Researcher: The binder covers a patch of helices and loops on an HTH cro/C1-type domain-containing protein from the Rhizobium/Agrobacterium group.

The target sequence is: MLTTLEVEVLRNMALVMEQEREKRGMTTRELARLCELSESDYLGILDGSVNLRLSAIDRIGSNLGIPLVQLFGGPSGKLSLS

The starting antibody Fv is: VH: QVQLVQSGAEVKKPGESVKVSCKASGYTFTIDLIHWVRQAPGQGLEWMGWILLNNGGTQYNEKFKGRVTITADKSTSTAYMELSSLRSEDTAVYYCARPSLLTFYWGQGTTVTVSS VL: DIQMTQSPSSLSASVGDRVTITCKASQNIYSYLAWYQQKPGKAPKLLISSASSLKSGVPSRFSGSGSGTDFTLTISSLQPEDFATYFCQQYRTLSFTFGQGTKVEIK

Here is the predicted structure of the unmutated complex.
């Protein structure tokens, strides 16, 4: 069962991944491959139909060169707390 | 394929409450956020709040403090928005929406008219 | 709360005109901005997401640009079906906010 914080964190990750994809001029397929994801999983992250384990989040950060604090906090690097 | 079907139009008097339903179908998502947004005649869109159907967690626009309640029935994949102490300025079309970073799904809208 | 200020509130234009609509955010929203078209009695239609990404089935005369706080929707050659209200939406936060809309009318 997802909490409000978990929803915000997952959304922040998706925002950062999309920002990075556009910055690099990549297709969704190309960025998914870089993150060791299928394209369907990548699109599922954007659509909110795929949840990620912490190990996958760490791998995405490593493969994109993005610190975990930025992935969890979104483009600003800060979480929005209630 | 996600579809959002809302309940029919309502006519209300000031001081009453209205409860609008939004039934989601084609539901296969892990994160199932339903937003409520309204639009008064000739005006822009105004976000009212959201509910996470997964656990019933909500967030509201403080502008509606104490007057809006968003609920859900997980067994029927239906979200509800109840607005109490209605005023004439609450006359609007009320939409539910399921946004994502990939797609946005909007309900057809429910017209609520508040008149004396 | 992130305020979205849209301008102009209305404009008159002829078929074939180039139309520009601007949207300014009160805080940095990066590129997390959407543009919608809405015709009377209908739900909003998403045209552009991520400030510049044209949605499938949307004519190429629509384009979006900008990042940070300043964003622009452009219609390069206005068509009869483009007379509608347009508005922006920030989705940097889940507490969505919208511009007040720009009504594009026949001159």
């Amino acid at each position: 069962m997802l909490t409000t914080l978990e929803v915000e964190v997952l959304r922040n990750m998706a925002l950062v991944m999309e920002q990075e994809r556009e910055k690099r001029g990549m297709t969704t397929r190309e960025l998914a491959r870089l993150c060791e994801l299928s394209e369907s999983d990548y699109l599922g992250i954007l659509d909110g139909s795929v949840n990620l384990r912490l190990s996958a989040i760490d791998r995405i950060g490593s493969n994109l060169g993005i610190p975990l604090v930025q992935l969890f906090g979104g483009p600003s690097g800060k979480l929005s707390l209630s | 394929q996600v579809q959002l079907v809302q309940s029919g139009a309502e006519v209300k008097k000031p001081g009453e409450s209205v409860k609008v339903s939004c039934k989601a179908s084609g539901y296969t998502f892990t994160i199932d956020l339903i937003h409520w947004v309204r639009q008064a005649p000739g005006q822009g869109l105004e976000w009212m709040g959201w509910i996470l159907l997964n656990n019933g967690g909500t967030q509201y626009n403080e502008k509606f403090k104490g007057r809006v309640t968003i609920t859900a029935d997980k067994s029927t994949s239906t979200a509800y928005m109840e607005l109490s102490s209605l005023r004439s300025e609450d006359t609007a079309v009320y939409y539910c929406a399921r946004p994502s970073l990939l797609t946005f799904y909007w309900g057809q809208g429910t017209t609520v008219t508040v008149s004396s | 709360d992130i305020q979205m200020t849209q301008s102009p509130s209305s404009l008159s234009a002829s078929v074939g005109d180039r139309v520009t609509i601007t949207c300014k955010a009160s805080q940095n929203i990066y590129s997390y901005l959407a543009w919608y078209q809405q015709k009377p009695g209908k739900a909003p239609k998403l045209l552009i997401s991520s400030a510049s990404s044209l949605k499938s089935g949307v004519p190429s005369r629509f384009s979006g640009s900008g990042s940070g706080t300043d964003f622009t929707l452009t219609i390069s050659s206005l068509q009869p079906e483009d007379f509608a209200t347009y508005f922006c939406q920030q989705y940097r936060t889940l507490s969505f906010t919208f511009g007040q809309g720009t009504k594009v009318e026949i001159k």

How do they meet?

Modeller: Numbering each chain sequentially, the heavy chain covers the target's N-terminal stretch and L43 to S49, while the light chain meets target R11, L15, P75 and S76. All structures and binding outcomes here are computed, not measured.

Researcher: Does light-chain Y91W improve binding over the starting design?

Modeller: No, predicted binding declines. The tyrosine's backbone hydrogen-bonds to target R11, and the mutant has no reliable pose. Tryptophan may be too bulky here.

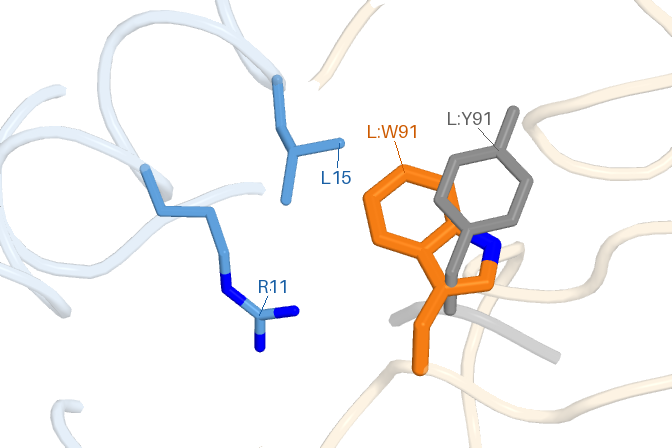
Light-chain Y91W near target R11 and L15, with the old side chain gray, the new one orange and target residues blue. Throughout, dashed lines are the polar contacts of just the one model drawn; some don't hold up in repeat predictions, and the text doesn't count them.

Researcher: Is binding preserved, improved or reduced following heavy-chain R98Y?

Modeller: Reduced, by prediction. Arginine forms a salt bridge with target D47 and hydrogen-bonds to its backbone. The mutant's placement is uncertain, but losing the positive charge beside that acid is a plausible cost.

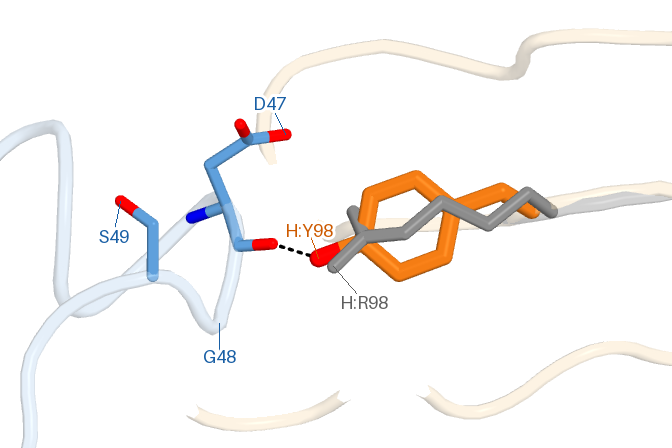
Heavy-chain R98Y near target D47, G48 and S49.

Researcher: Is heavy-chain T30I an upgrade?

Modeller: Yes, a predicted upgrade, and it becomes the working design. Isoleucine keeps the backbone hydrogen bond with target G48, gives up the one to S49, and extends its packing from S49 to V50 and N51. That broader nonpolar contact seems to outweigh both the lost bond and heavy-chain F29 leaving target G48 and S49.

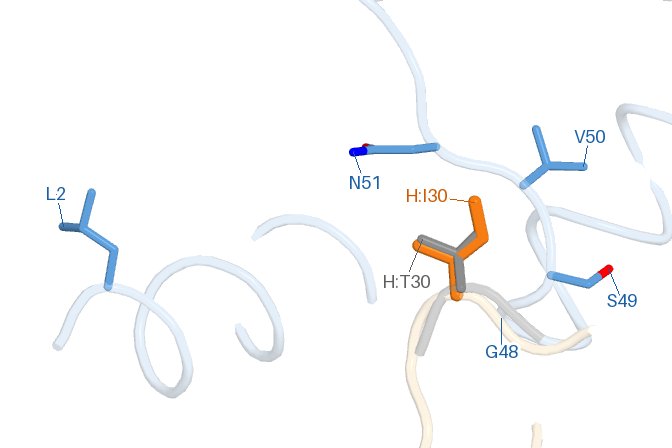
Heavy-chain T30I with target L2 and G48 to N51.

Researcher: Does heavy-chain L52Y make the binder stick better?

Modeller: No, modelled binding is worse. Leucine rests against target V7. Tyrosine keeps that contact, adds packing on L2 and hydrogen-bonds to its backbone, so the contacts don't explain the decline.

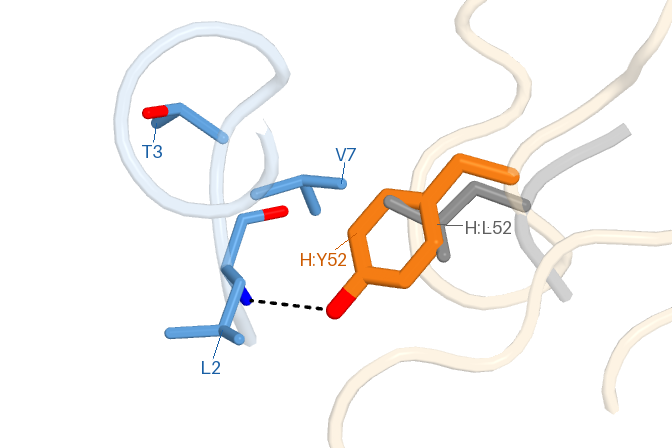
Heavy-chain L52Y with target L2, T3 and V7.

Researcher: True or false: light-chain Y32F boosts affinity.

Modeller: True, predicted affinity rises, and the working design takes it on. Both rings lie against target L15 and P75, but phenylalanine lacks the hydrogen bond to the L15 backbone. Perhaps that bond never repays the cost of stripping water from the hydroxyl in these nonpolar surroundings.

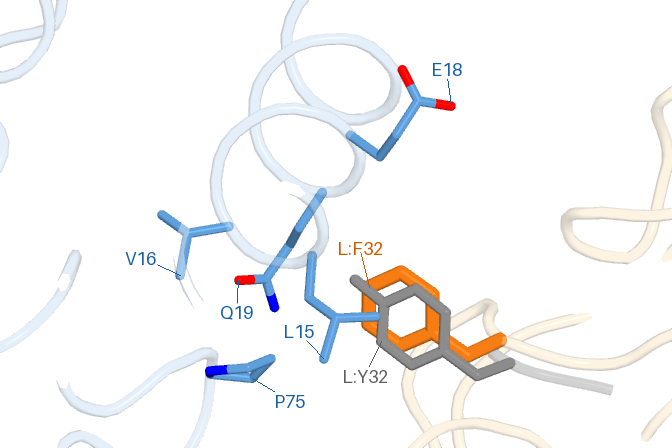
Light-chain Y32F with target L15, V16, E18, Q19 and P75.

Researcher: Does heavy-chain N54L lose or gain affinity relative to the working design?

Modeller: It is predicted to lose affinity. Asparagine sits against target L2, whereas leucine only grazes M1, and heavy-chain N55 loses its hydrogen bond to target T4. A new bond from light-chain Y30 to the target's P75 backbone apparently doesn't compensate.

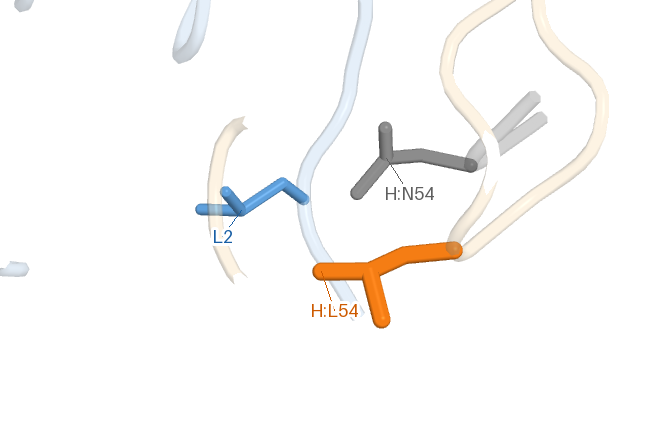
Heavy-chain N54L beside target L2.

Researcher: Does heavy-chain L101F improve binding?

Modeller: No, predicted binding declines sharply. Leucine nestles among target A14, L15 and L46, with a backbone hydrogen bond to L46. The mutant has no dependable pose, which suggests this hydrophobic spot cannot accommodate a rigid ring.

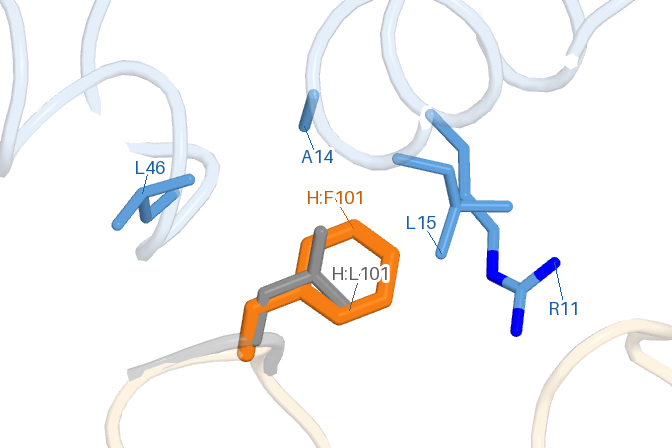
Heavy-chain L101F with target R11, A14, L15 and L46.

Researcher: Is binding preserved, improved or reduced with light-chain Y91V?

Modeller: Reduced, in the model. Valine keeps the backbone hydrogen bond to target R11, but light-chain R92 loses its own. Heavy-chain N55 also lets go of target T4, though heavy-chain I31 gains contact with target L2. With larger and smaller replacements both doing worse, tyrosine may be what shapes this loop.

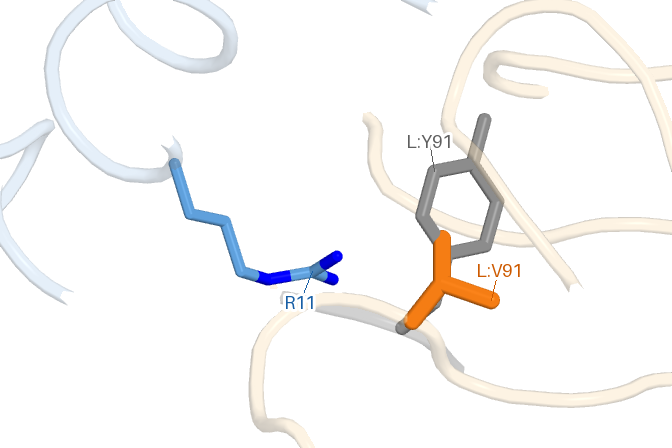
Light-chain Y91V beside target R11.

Researcher: Is heavy-chain G57P an upgrade over the working design?

Modeller: No, it is predicted to be a sideways move, so glycine stays. Glycine just brushes target T4, while proline leans on T3. Heavy-chain F29 and L33 gain packing as heavy-chain I30 and I31 lose some, and the changes appear to cancel.

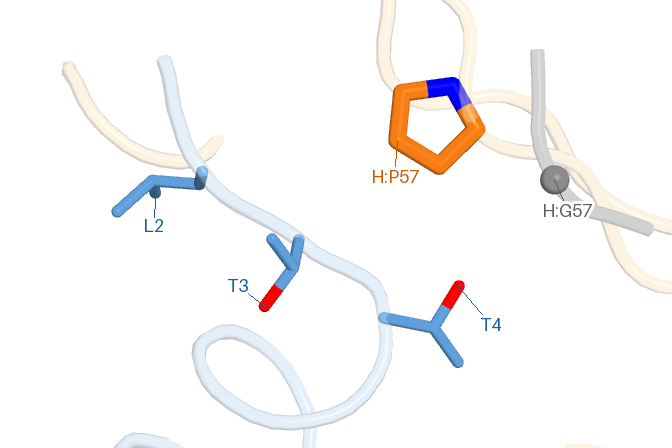
Heavy-chain G57P with target L2, T3 and T4.

Researcher: Does light-chain F32T make it stick better?

Modeller: No, computed binding is worse. Threonine still touches target L15 but no longer reaches P75. Taken with the tyrosine result, this suggests the position needs a side chain large enough to span both, preferably without a polar tip.

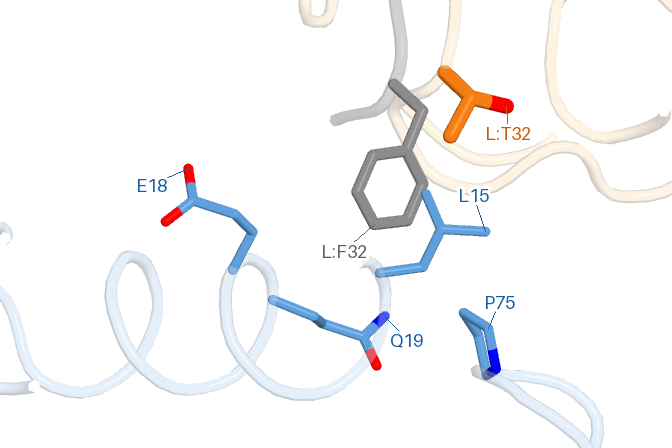
Light-chain F32T with target L15, E18, Q19 and P75.

Researcher: True or false: light-chain S31Q raises affinity.

Modeller: True, predicted affinity goes up, and the mutation joins the working design. Serine hydrogen-bonds to target E22. Glutamine keeps that bond and also packs and hydrogen-bonds with Q19. Its longer reach probably suits this polar stretch of helix, even though heavy-chain N55 loses its bond to target T4.

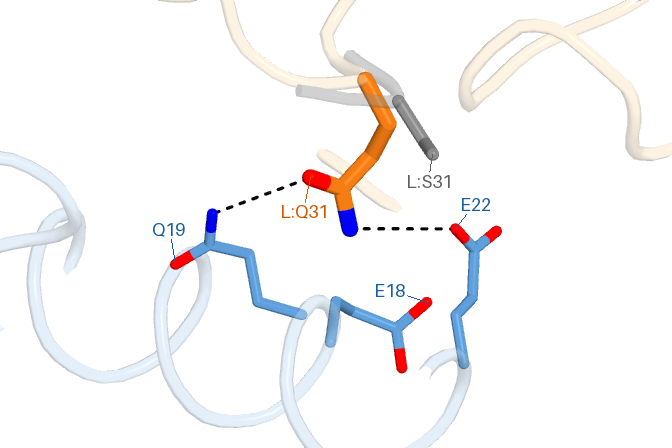
Light-chain S31Q with target E18, Q19 and E22.

Researcher: Does light-chain Y91L lose or gain affinity?

Modeller: It loses a great deal of predicted affinity. The backbone bond to target R11 survives, but heavy-chain S100 loses its hydrogen bond to target D47, and heavy-chain L102 leaves target L43 and L46. Heavy-chain L101 newly touches target E18 and heavy-chain Y105 bonds to target D47, seemingly a poor exchange. The tyrosine may help position the heavy chain's third binding loop too.

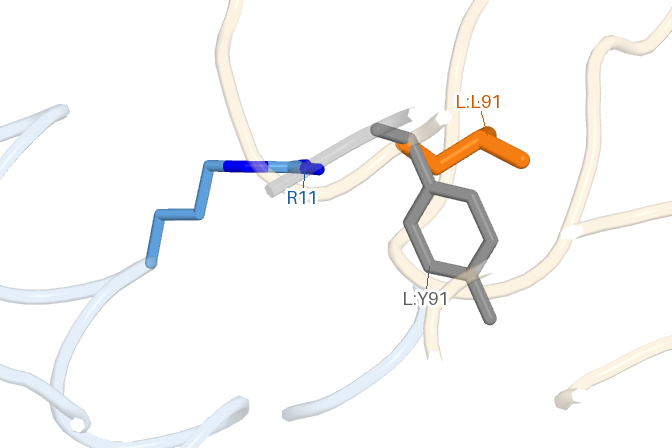
Light-chain Y91L beside target R11.

Researcher: Does light-chain Y30R improve on the working design's binding?

Modeller: No, predicted binding falls steeply. Tyrosine lies against target P75, and aromatic rings often pair well with proline. A flexible, charged arginine may be a poor substitute, though the mutant's pose is too uncertain to show why.

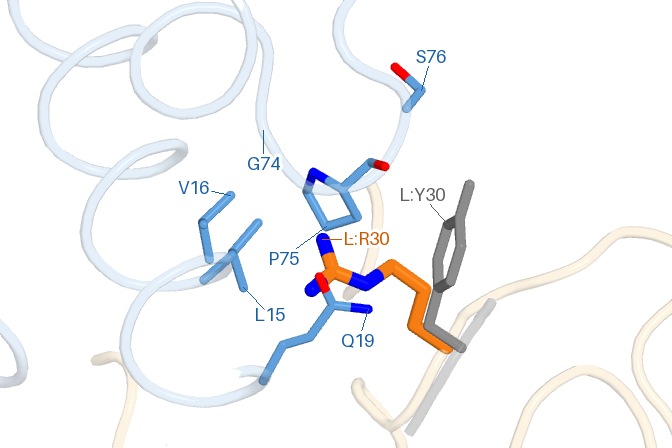
Light-chain Y30R laid onto the earlier design's pose, with target L15, V16, Q19 and G74 to S76.

Researcher: Does heavy-chain I31P preserve, improve or reduce binding?

Modeller: It reduces predicted binding. Isoleucine packs against target V7, L10 and G48 and shares a backbone hydrogen bond with G48. Proline, which has no backbone NH to donate, trades all that for contact with L2, and heavy-chain I30 slips off target V50. New contacts from heavy-chain R98 and light-chain R92 seem insufficient to offset this.

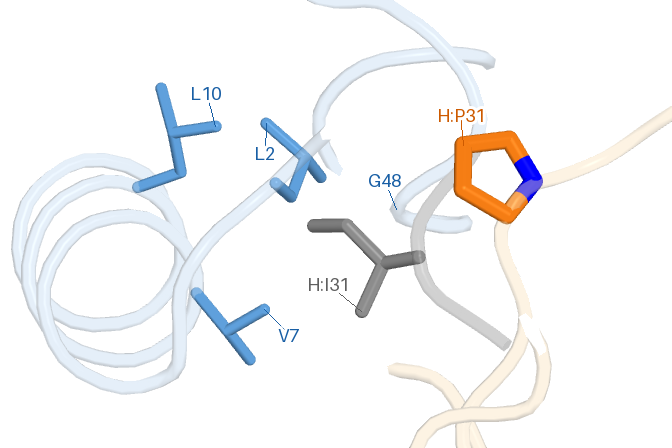
Heavy-chain I31P with target L2, V7, L10 and G48.

Researcher: Is light-chain Y30D an upgrade?

Modeller: No, a predicted downgrade. Aspartate hydrogen-bonds to target Q19 but abandons P75, and light-chain Q31 loses its bond to target E22. Since either charge does worse here, the ring against proline is probably what matters.

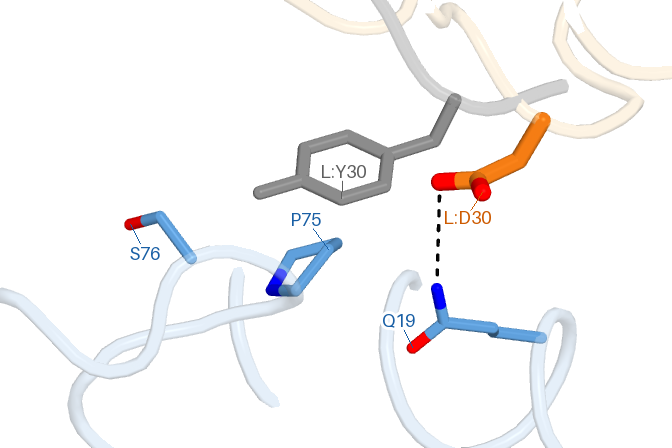
Light-chain Y30D with target Q19, P75 and S76.

Researcher: Does light-chain L94A make the binder stick better?

Modeller: No, modelled binding is far worse. Leucine rests on target R11, whose long side chain offers nonpolar surface as well as charge. No trustworthy pose emerges for the mutant, but alanine is likely too short to supply that packing.

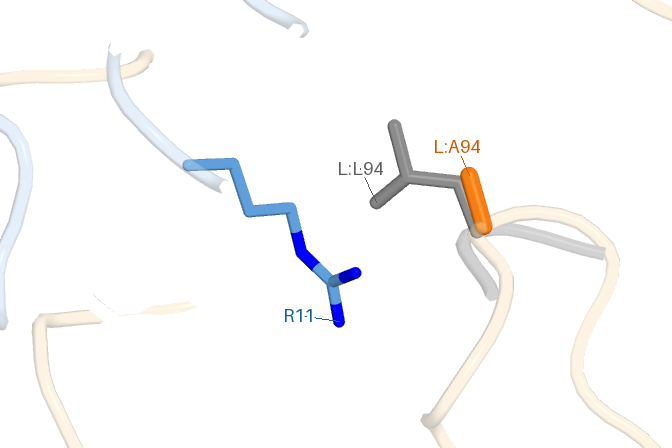
Light-chain L94A laid onto the earlier design's pose, beside target R11.

Researcher: True or false: light-chain R92L boosts affinity.

Modeller: True, predicted affinity increases, and the mutation is kept. Leucine retains the backbone hydrogen bond to target R11 and adds packing on P75. Removing a positive charge near R11 may also help.

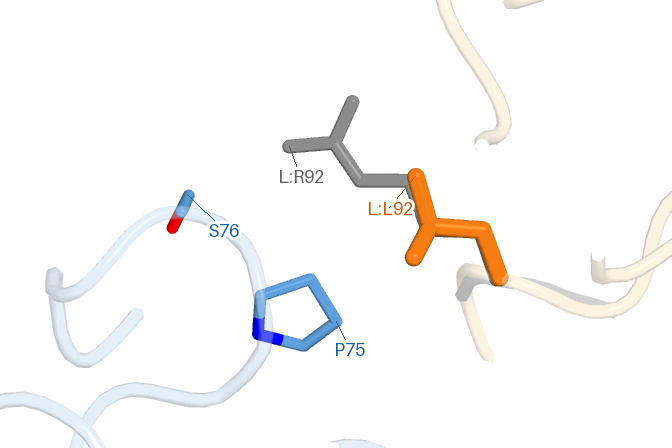
Light-chain R92L with target P75 and S76.

Researcher: Which design comes out best overall?

Modeller: The one carrying heavy-chain T30I and light-chain S31Q+Y32F+R92L. It is predicted to bind far better than the starting design, with a confidently modelled interface.

Its sequence is: VH: QVQLVQSGAEVKKPGESVKVSCKASGYTFIIDLIHWVRQAPGQGLEWMGWILLNNGGTQYNEKFKGRVTITADKSTSTAYMELSSLRSEDTAVYYCARPSLLTFYWGQGTTVTVSS VL: DIQMTQSPSSLSASVGDRVTITCKASQNIYQFLAWYQQKPGKAPKLLISSASSLKSGVPSRFSGSGSGTDFTLTISSLQPEDFATYFCQQYLTLSFTFGQGTKVEIK

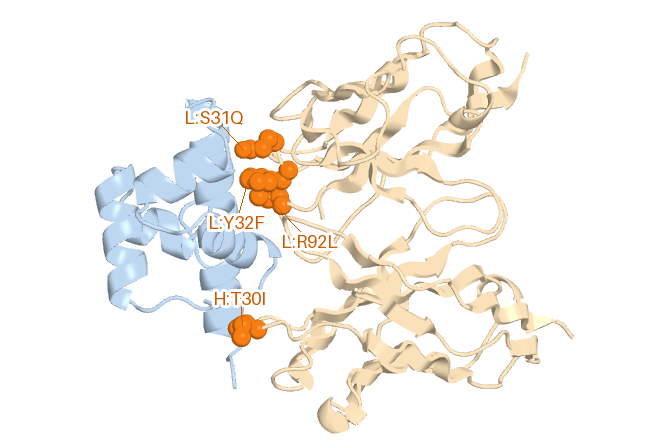
The final complex, with the target pale blue, the binder pale orange and side chains that differ from the start as orange spheres.

Researcher: What does this target want from a binder?

Modeller: The predictions favor well-fitted nonpolar side chains. In the heavy chain, that means isoleucines at 30 and 31 over target V7, L10 and G48 to N51, L52 on target V7, and L101 among target A14, L15 and L46. In the light chain, Y30, F32 and L92 gather around target P75, while L94 and the backbone of Y91 and L92 hold target R11.

They favor polar groups at the target's acids: heavy-chain R98, S100 and T103 at D47, and light-chain Q31 reaching both E22 and Q19.

They disfavor rings at heavy-chain 52, 98 and 101, proline at heavy-chain 31, leucine at heavy-chain 54, charge at light-chain 30, small residues at light-chain 32 and 94, and every tested replacement of light-chain Y91. An extra hydrogen bond alone is no guarantee of better predicted binding.